# Point mutations in a nanobody directed at a Paenibacillaceae transcriptional regulator-like protein

The target is a transcriptional regulator-like protein from Paenibacillaceae, or possibly one domain of it, with the sequence: MLGERIREIRKKNQMNQTEFSNRVGVSQGTLSELEQNKYNPSLETVLAIIKEFNVNAKWLLFGDMASEDDLKEMAGELNQVENNLVINFRKLSARDQREIVDIINLKNTQKSR

The starting binder is a nanobody (VHH) of 122 residues: QVQLVESGGGSVQPGGSLRLSCVVSGYPFSDLLIGWFRQVPGKGLEWVSGIRPSSGTTYYADSVKGRFTISQDNAKNTVYLQMNSLKPEDTAMYYCAAKAFDPYSERYTNYWGKGTQVTVSS

Co-folded model of the target and the binder:
């Protein structure tokens, strides 16, 4: 829902409704109603949100468009542990990277026994 | 940041039941597509079930259809997996996961819980 996405933008930026409404040019009461989906924001308000917070316009208006196939494909993608491994690996020196790869290979050789 | 926290795992005898829970925060709950995955030791991840909270539409892998039921509680930002007629083959680490669009970087990111262990043995 559009109101939930507005609220999440506000919370991500650590703002209360008064601060956020001032940044986008509406009253706090108007923002409260928008966040509750009581009515849609004006185009002017939508454009102000996009400009002030640099958010993707399509996501703000229409939400997340992920498909069920996109979800299923995650089984072949890196999990959170694997992602953290890759992120930290990229921070290592080339020497340490080679050492980590060697350790992994050694563990796999022991496992196949 | 999107966070997914599983609970409800444990040990049961064959034919038993468990209910897993996944509490979601840091993203609009109704916009997500949330799934359960499992990993048997020494094997890859297997998709189990999915739900789209906005429509309530549910999806199941053939291996669990008729035995598992995915559901939601929007007030609690929670997804449940009710697992009935459990078999030893269902023994695995179960993960709650979502693919979410980051409206700032304009990229999809995969978010995984830590997992909850389900063990089915006599």
């Amino acid at each position: 829902m559009l109101g939930e996405r507005i609220r999440e933008i506000r919370k991500k930026n650590q703002m209360n409704q008064t601060e956020f409404s001032n940044r986008v040019g509406v009253s706090q009461g108007t923002l409260s109603e928008l966040e509750q989906n009581k009515y849609n924001p004006s185009l002017e308000t939508v454009l102000a949100i996009i400009k002030e917070f640099n958010v993707n316009a399509k996501w703000l208006l229409f939400g997340d468009m992920a498909s069920e196939d996109d979800l299923k494909e995650m089984a072949g993608e890196l999990n959170q542990v694997e992602n953290n491994l890759v992120i930290n690996f990229r921070k290592l020196s080339a020497r340490d990277q080679r050492e980590i790869v060697d350790i992994i290979n050694l563990k796999n050789t022991q496992k196949s026994r | 940041q999107v966070q997914l926290v599983e609970s409800g795992g444990g040990s049961v005898q064959p034919g038993g039941s468990l209910r897993l829970s996944c509490v979601v925060s840091g993203y609009p709950f109704s916009d997500l597509l949330i799934g359960w995955f499992r990993q048997v030791p020494g094997k890859g991840l297997e998709w189990v079930s999915g739900i789209r909270p906005s429509s309530g539409t549910t999806y199941y892998a053939d291996s669990v259809k008729g035995r598992f039921t995915i559901s939601q509680d929007n007030a609690k930002n929670t997804v449940y997996l009710q697992m009935n007629s459990l078999k030893p083959e269902d023994t695995a680490m179960y993960y709650c996961a979502a693919k979410a669009f980051d409206p700032y970087s304009e990229r999809y990111t995969n978010y995984w819980g830590k997992g909850t262990q389900v063990t089915v043995s006599s």

Residues are numbered sequentially along each chain, not by an antibody convention. Every structure and every statement about binding here comes from computation, and none from experiment.

The site on the target takes in the N-terminal helix (R5, E8, I9, K12), the region around N56 and W59, a loop including D64 to S67, and a helix bearing L71, M74 and A75. In the starting model, the binder's CDR1 lies against the N-terminal helix and W59, while its CDR3 reaches across N56 and W59 to M74 and E77. Binder framework residues F37, L45, W47 and W112 cover the target's L71 to A75 stretch. Each mutant is made from, and compared with, the best design so far, called the incumbent.

## 1. F101S

The CDR3 mutation F101S is predicted to impair binding. In the starting design, F101 rests against the target's N56 and W59, and its backbone hydrogen-bonds to D64. The serine mutant cannot be placed reliably on the target, so its contacts are unknown. A small polar side chain probably cannot replace the broad surface that a phenyl ring offers to tryptophan.

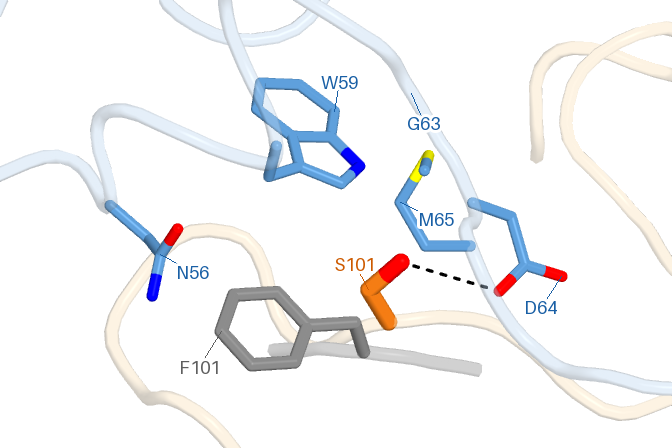
F101S is shown with target residues N56, W59 and D64, the old side chain in gray, the new one in orange and the target's residues in blue. Only one of the repeated predictions is pictured each time, with dashes for its possible hydrogen bonds; the text follows the consensus of the predictions, so the two can differ.

## 2. Y104F

Predicted affinity is essentially unchanged by Y104F, also in CDR3. The tyrosine lies against the target's K12 and V55, whereas phenylalanine lies against I9 and K12. Elsewhere, gains such as binder L33 meeting target A66 accompany the loss of binder P28's contacts with target R5 and W59. The hydroxyl appears dispensable, but the starting design remains the incumbent.

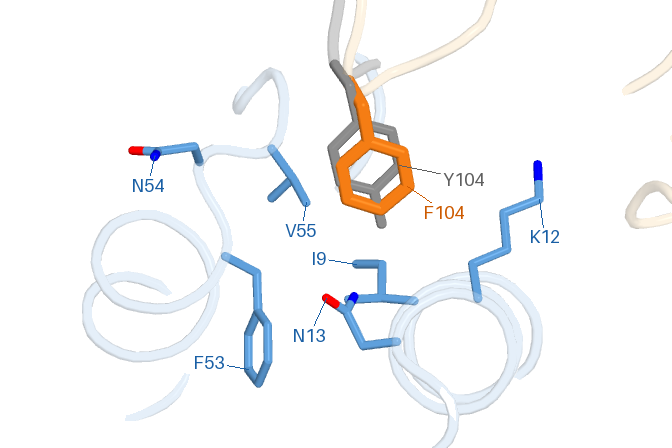
Y104F is shown with target residues I9, K12 and V55.

## 3. P103I

With P103I, predicted affinity is lower. This CDR3 proline sits against the target's W59, and a main-chain hydrogen bond joins it to target N56. The isoleucine mutant yields no dependable model of the complex. Since both side chains are nonpolar, the likelier loss is proline's compact shape or its restraint on the loop backbone.

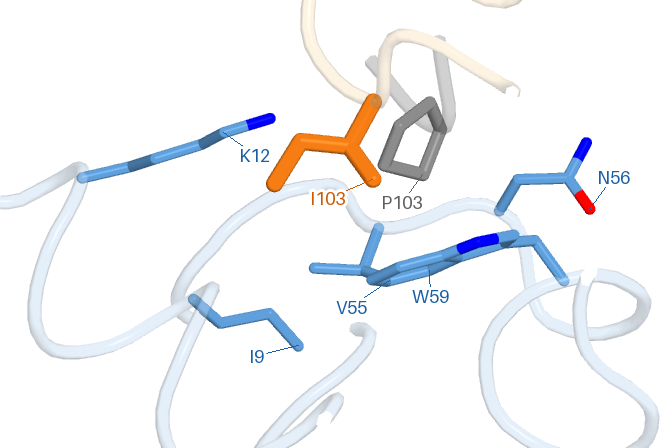
P103I is shown with target residues V55, N56 and W59.

## 4. A98M

A98M, at the base of CDR3, makes no appreciable difference to predicted binding. Alanine only grazes the target's L71 and M74, and methionine does the same despite its length. The position seems to have room for a larger side chain, although this one adds no firm contact and is not kept.

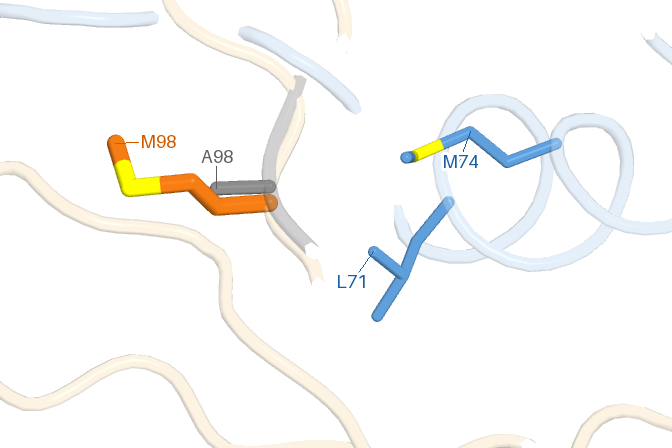
A98M is shown with target residues L71 and M74.

## 5. E106R

Reversing a CDR3 charge with E106R is predicted to impair binding. The glutamate lies against the target's N56 and hydrogen-bonds to it, while arginine merely brushes N54, V55 and N56. Binder Y104 gains a hydrogen bond to target N13, and binder P28 leaves target W59. A carboxylate can accept a hydrogen bond from the asparagine amide, a role that arginine, a donor, is unlikely to fill.

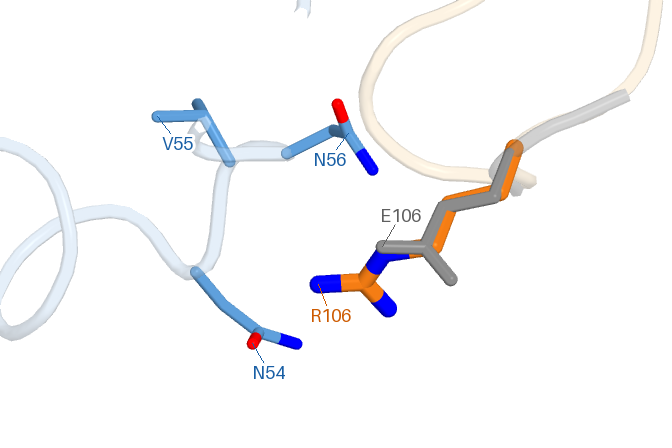
E106R is shown with target residues N54, V55 and N56.

## 6. D102G

The mutant D102G has a lower predicted affinity than the incumbent. The CDR3 aspartate has no consistent contact with the target, and glycine only skims target N56 and W59, yet the binder's pose changes. Binder Y27 loses its hydrogen bonds to target W59 and D64, while binder W47 picks up target E68 and L71. D102 may support the loop between F101 and P103, which glycine would make more flexible.

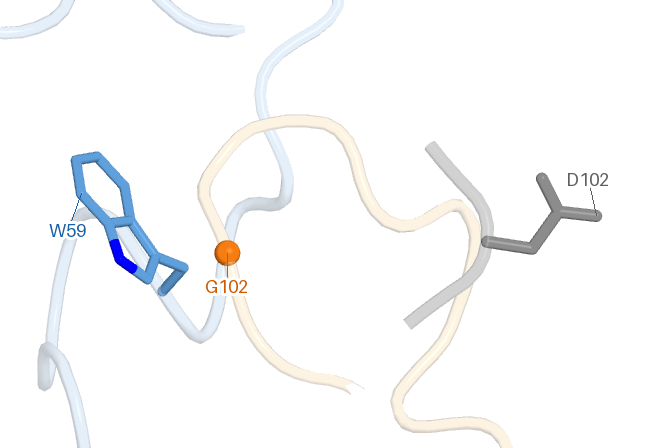
D102G is shown with target residue W59, the old binder superimposed on the new pose.

## 7. A98L

A98L is predicted to improve binding. Like alanine, the leucine makes only glancing contact with the target's L71 and M74, and the one change elsewhere is that binder Y27 loses its hydrogen bond to target D64. These contacts do not explain the gain. Leucine may settle the base of CDR3 in a way that methionine does not, though this is conjecture. The mutant becomes the incumbent.

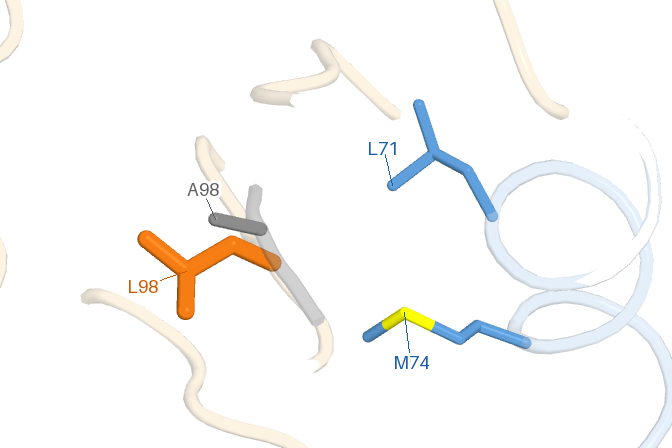
A98L is shown with target residues L71 and M74.

## 8. K99R

The CDR3 mutation K99R leaves predicted affinity about where it was. Lysine lies along the target's D70 and M74 and forms a salt bridge with E77. Arginine gives up D70 but keeps the other interactions, which suggests that either long, positive side chain can cross the methionine and reach the glutamate. The incumbent retains K99.

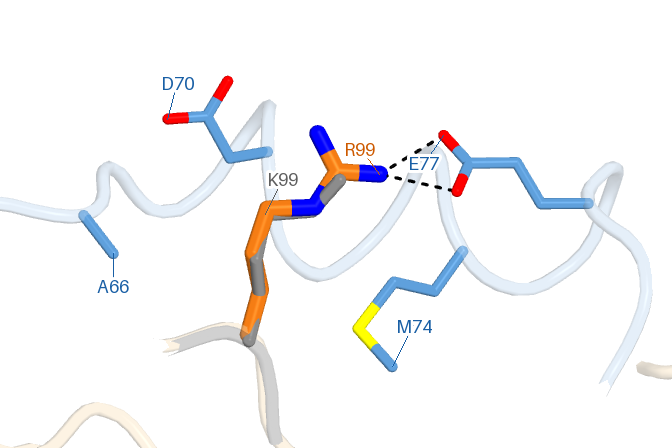
K99R is shown with target residues D70, M74 and E77.

## 9. G35K

Predicted affinity falls with G35K, at the end of CDR1. Glycine has only a marginal contact with the target's L71, whereas lysine presses against it and hydrogen-bonds to the backbone of target D70. The neighbours rearrange: binder F37 exchanges target L71 for K72, binder W47 takes up L71, and binder L45 loses target A75. A long, charged side chain probably crowds this nonpolar patch at a cost that its hydrogen bond does not repay.

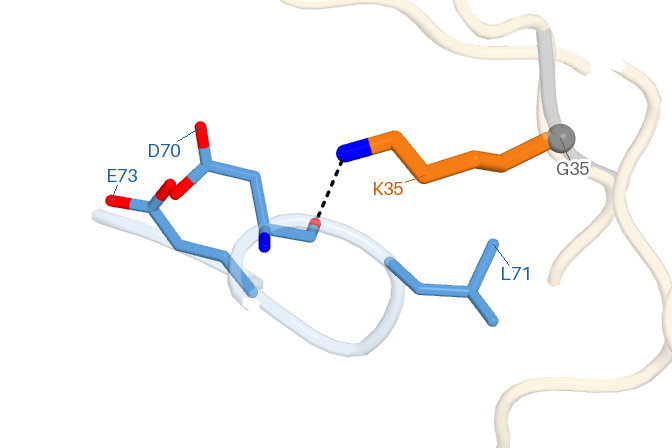
G35K is shown with target residues D70, L71 and E73.

## 10. F101I

F101I is predicted to impair binding. Isoleucine still meets the target's W59 and lies against D64, but it lacks phenylalanine's contact with N56 and the backbone hydrogen bond to D64. Binder Y108 gains hydrogen bonds to the target backbone at M65 and A66, without rescuing the mutant. Hydrophobicity alone seems insufficient at position 101, where a flat ring may be needed to span N56 and W59.

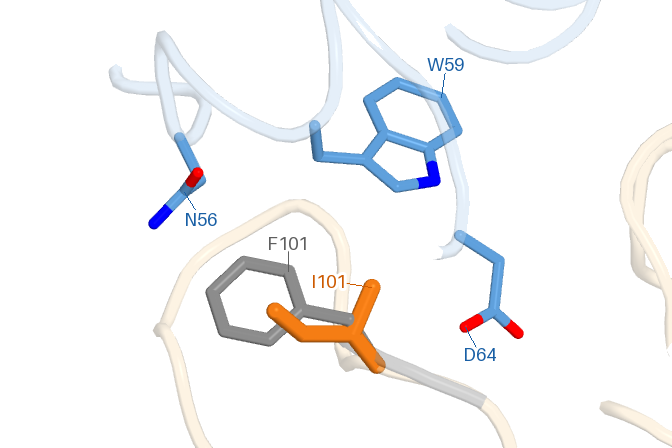
F101I is shown with target residues N56, W59 and D64.

## 11. E106R

Made on the incumbent carrying A98L, E106R again lowers predicted affinity. This time arginine stays against the target's N56 but hydrogen-bonds to N54 instead. In both backgrounds the glutamate's hydrogen bond to N56 disappears, which suggests that this particular pairing, or the negative charge, matters more than having some polar contact nearby.

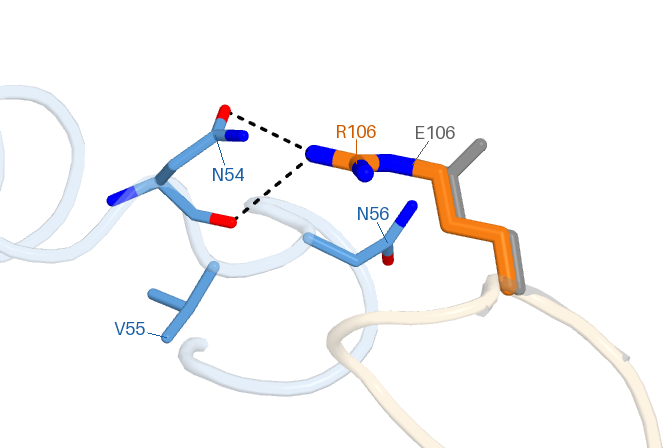
E106R in the A98L background is shown with target residues N54, V55 and N56.

## 12. L98Q

For L98Q, predicted binding is on a par with the incumbent's. Leucine grazes the target's L71 and M74, and glutamine grazes M74 alone. Binder L33, R52 and Y108 gain contacts with the target loop at D64 and A66, while binder Y27 and P28 stop packing against target W59. That a polar residue does about as well argues against a purely hydrophobic explanation for the benefit of leucine. L98 stays.

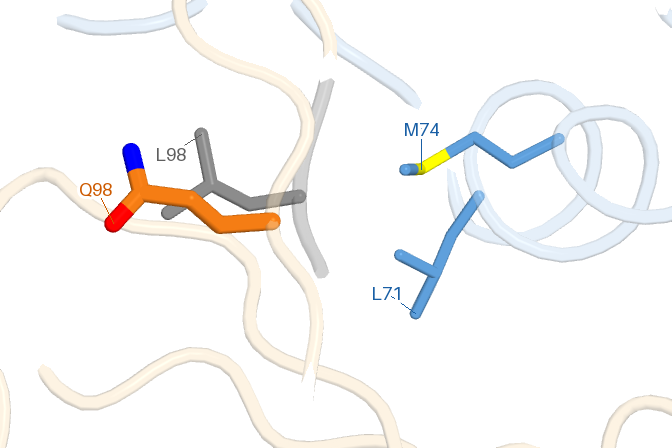
L98Q is shown with target residues L71 and M74.

## 13. S30R

In CDR1, S30R has a neutral effect on predicted affinity. Serine hydrogen-bonds to the target's E4 and to the backbone of M1. Arginine simply lies against E4, without the salt bridge their charges might suggest, and binder Y27 recovers its hydrogen bond to target D64. Either these changes offset each other or the serine's bonds contribute little here, and the mutation is not carried forward.

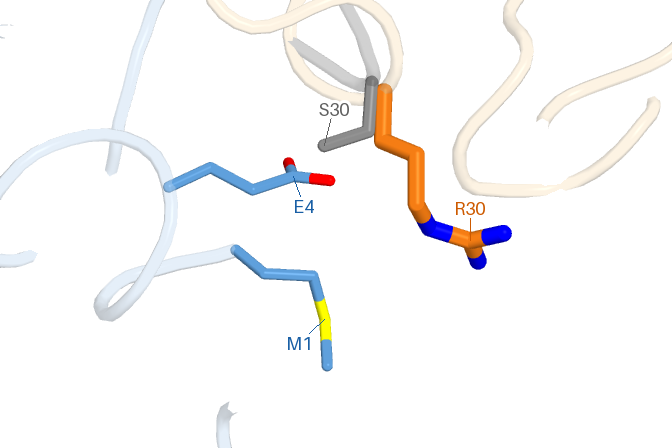
S30R is shown with target residues M1 and E4.

## 14. F101W

Enlarging the ring with F101W is predicted to impair binding. Tryptophan lies against the target's W59 and D64 but, like isoleucine, loses the N56 contact and the backbone hydrogen bond to D64. Binder P103 also loses its main-chain bond to target N56, and binder Y27 no longer packs against W59. Taken with serine and isoleucine, this points to a need for phenylalanine's particular size and shape.

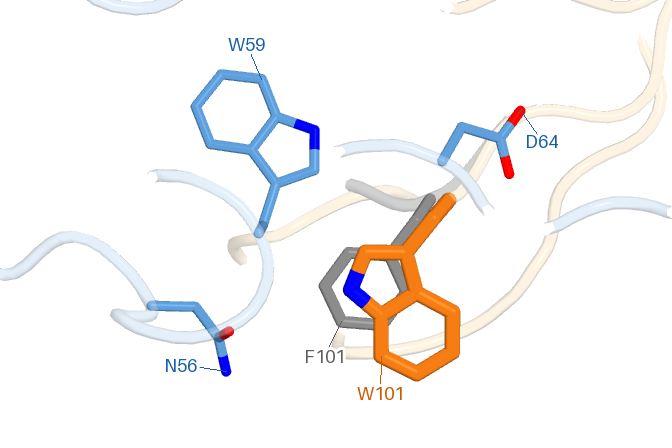
F101W is shown with target residues N56, W59 and D64.

## 15. Y104N

Predicted affinity is lower for Y104N. Where tyrosine rests on the target's K12 and V55, the shorter asparagine scarcely reaches K12 and N54. Because phenylalanine is tolerated, the useful feature is probably the ring, which can lie along the nonpolar stem of the lysine.

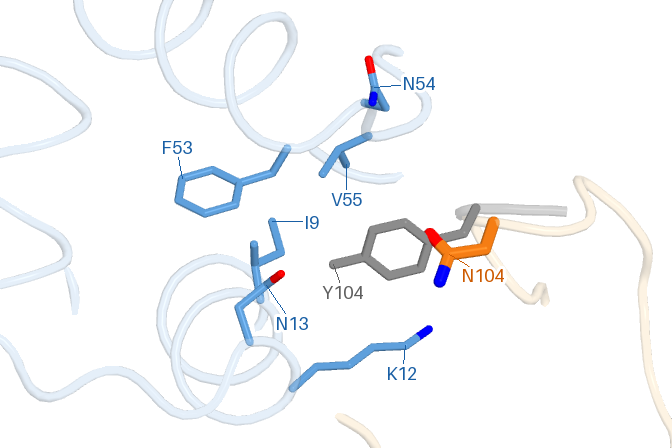
Y104N is shown with target residues K12, N54 and V55.

## 16. D31S

The CDR1 mutation D31S is predicted to impair binding. The aspartate lies against the target's R5, forms a salt bridge with it and hydrogen-bonds to the backbone of M1. Serine offers only a hydrogen bond to R5, and binder P28 loses its contacts with target R5 and W59. In this arrangement of CDR1, a neutral hydroxyl seems a poor substitute for the charge pair.

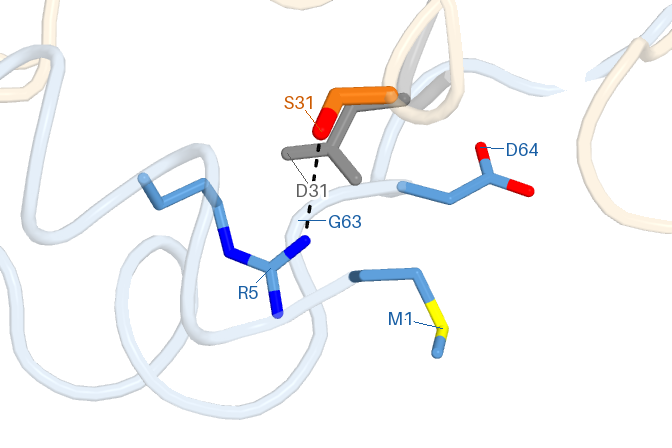
D31S is shown with target residues M1, R5 and D64.

## 17. F29N

With F29N, in CDR1, predicted affinity is higher. Position 29 itself hardly meets the target: phenylalanine grazes E4 and asparagine grazes E8. Around it, however, binder S30 gains backbone and side-chain hydrogen bonds to target E8, and binder D31 comes to rest against target W59. Binder Y27 leaves W59, and binder P28 leaves target E4. The gain is probably indirect, with removal of the bulky ring letting CDR1 settle differently. This mutant becomes the incumbent.

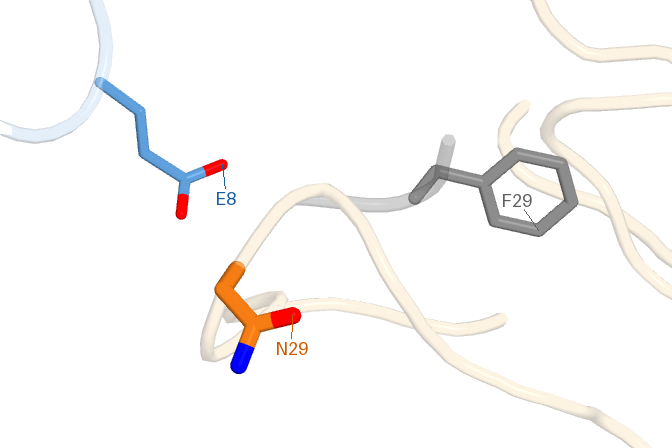
F29N is shown with target residue E8, the old binder superimposed on the new pose.

## The best design and what the target favors

The best design carries A98L and F29N. Its predicted affinity is far higher than that of the starting nanobody, although the modelled interface is only moderately confident. Its sequence is: QVQLVESGGGSVQPGGSLRLSCVVSGYPNSDLLIGWFRQVPGKGLEWVSGIRPSSGTTYYADSVKGRFTISQDNAKNTVYLQMNSLKPEDTAMYYCALKAFDPYSERYTNYWGKGTQVTVSS

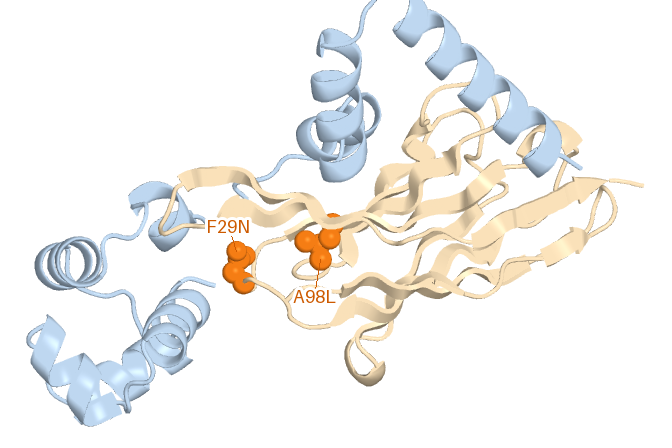
The final complex is shown with the target in pale blue, the binder in pale orange and the side chains that differ from the start as orange spheres.

The predictions favor a binder whose CDR3 fits closely around the target's N56 and W59. This means phenylalanine at binder position 101, proline at 103 and glutamate at 106, with D102 retained, perhaps for loop shape. Position 104 calls for an aromatic ring against target K12, and position 99 accepts lysine or arginine beside target M74. The target's L71, M74 and A75 are covered by the binder's nonpolar L33, F37, L45, W47 and W112, whose individual contributions are untested.

At the margins, the predictions favor leucine or glutamine at binder position 98 and asparagine at 29, though neither position makes firm contact. In the final model, binder S30 hydrogen-bonds to target E8 and binder R52 forms a salt bridge with target D64. Binder D31 no longer pairs with target R5 and now sits near the like-charged D64, so the earlier preference for aspartate may not carry over.

The changes to avoid, on these predictions, are a smaller or larger side chain at binder position 101, glycine at 102, isoleucine at 103, loss of the ring at 104, arginine at 106, and lysine at 35, where the binder's framework closes over the target's L71.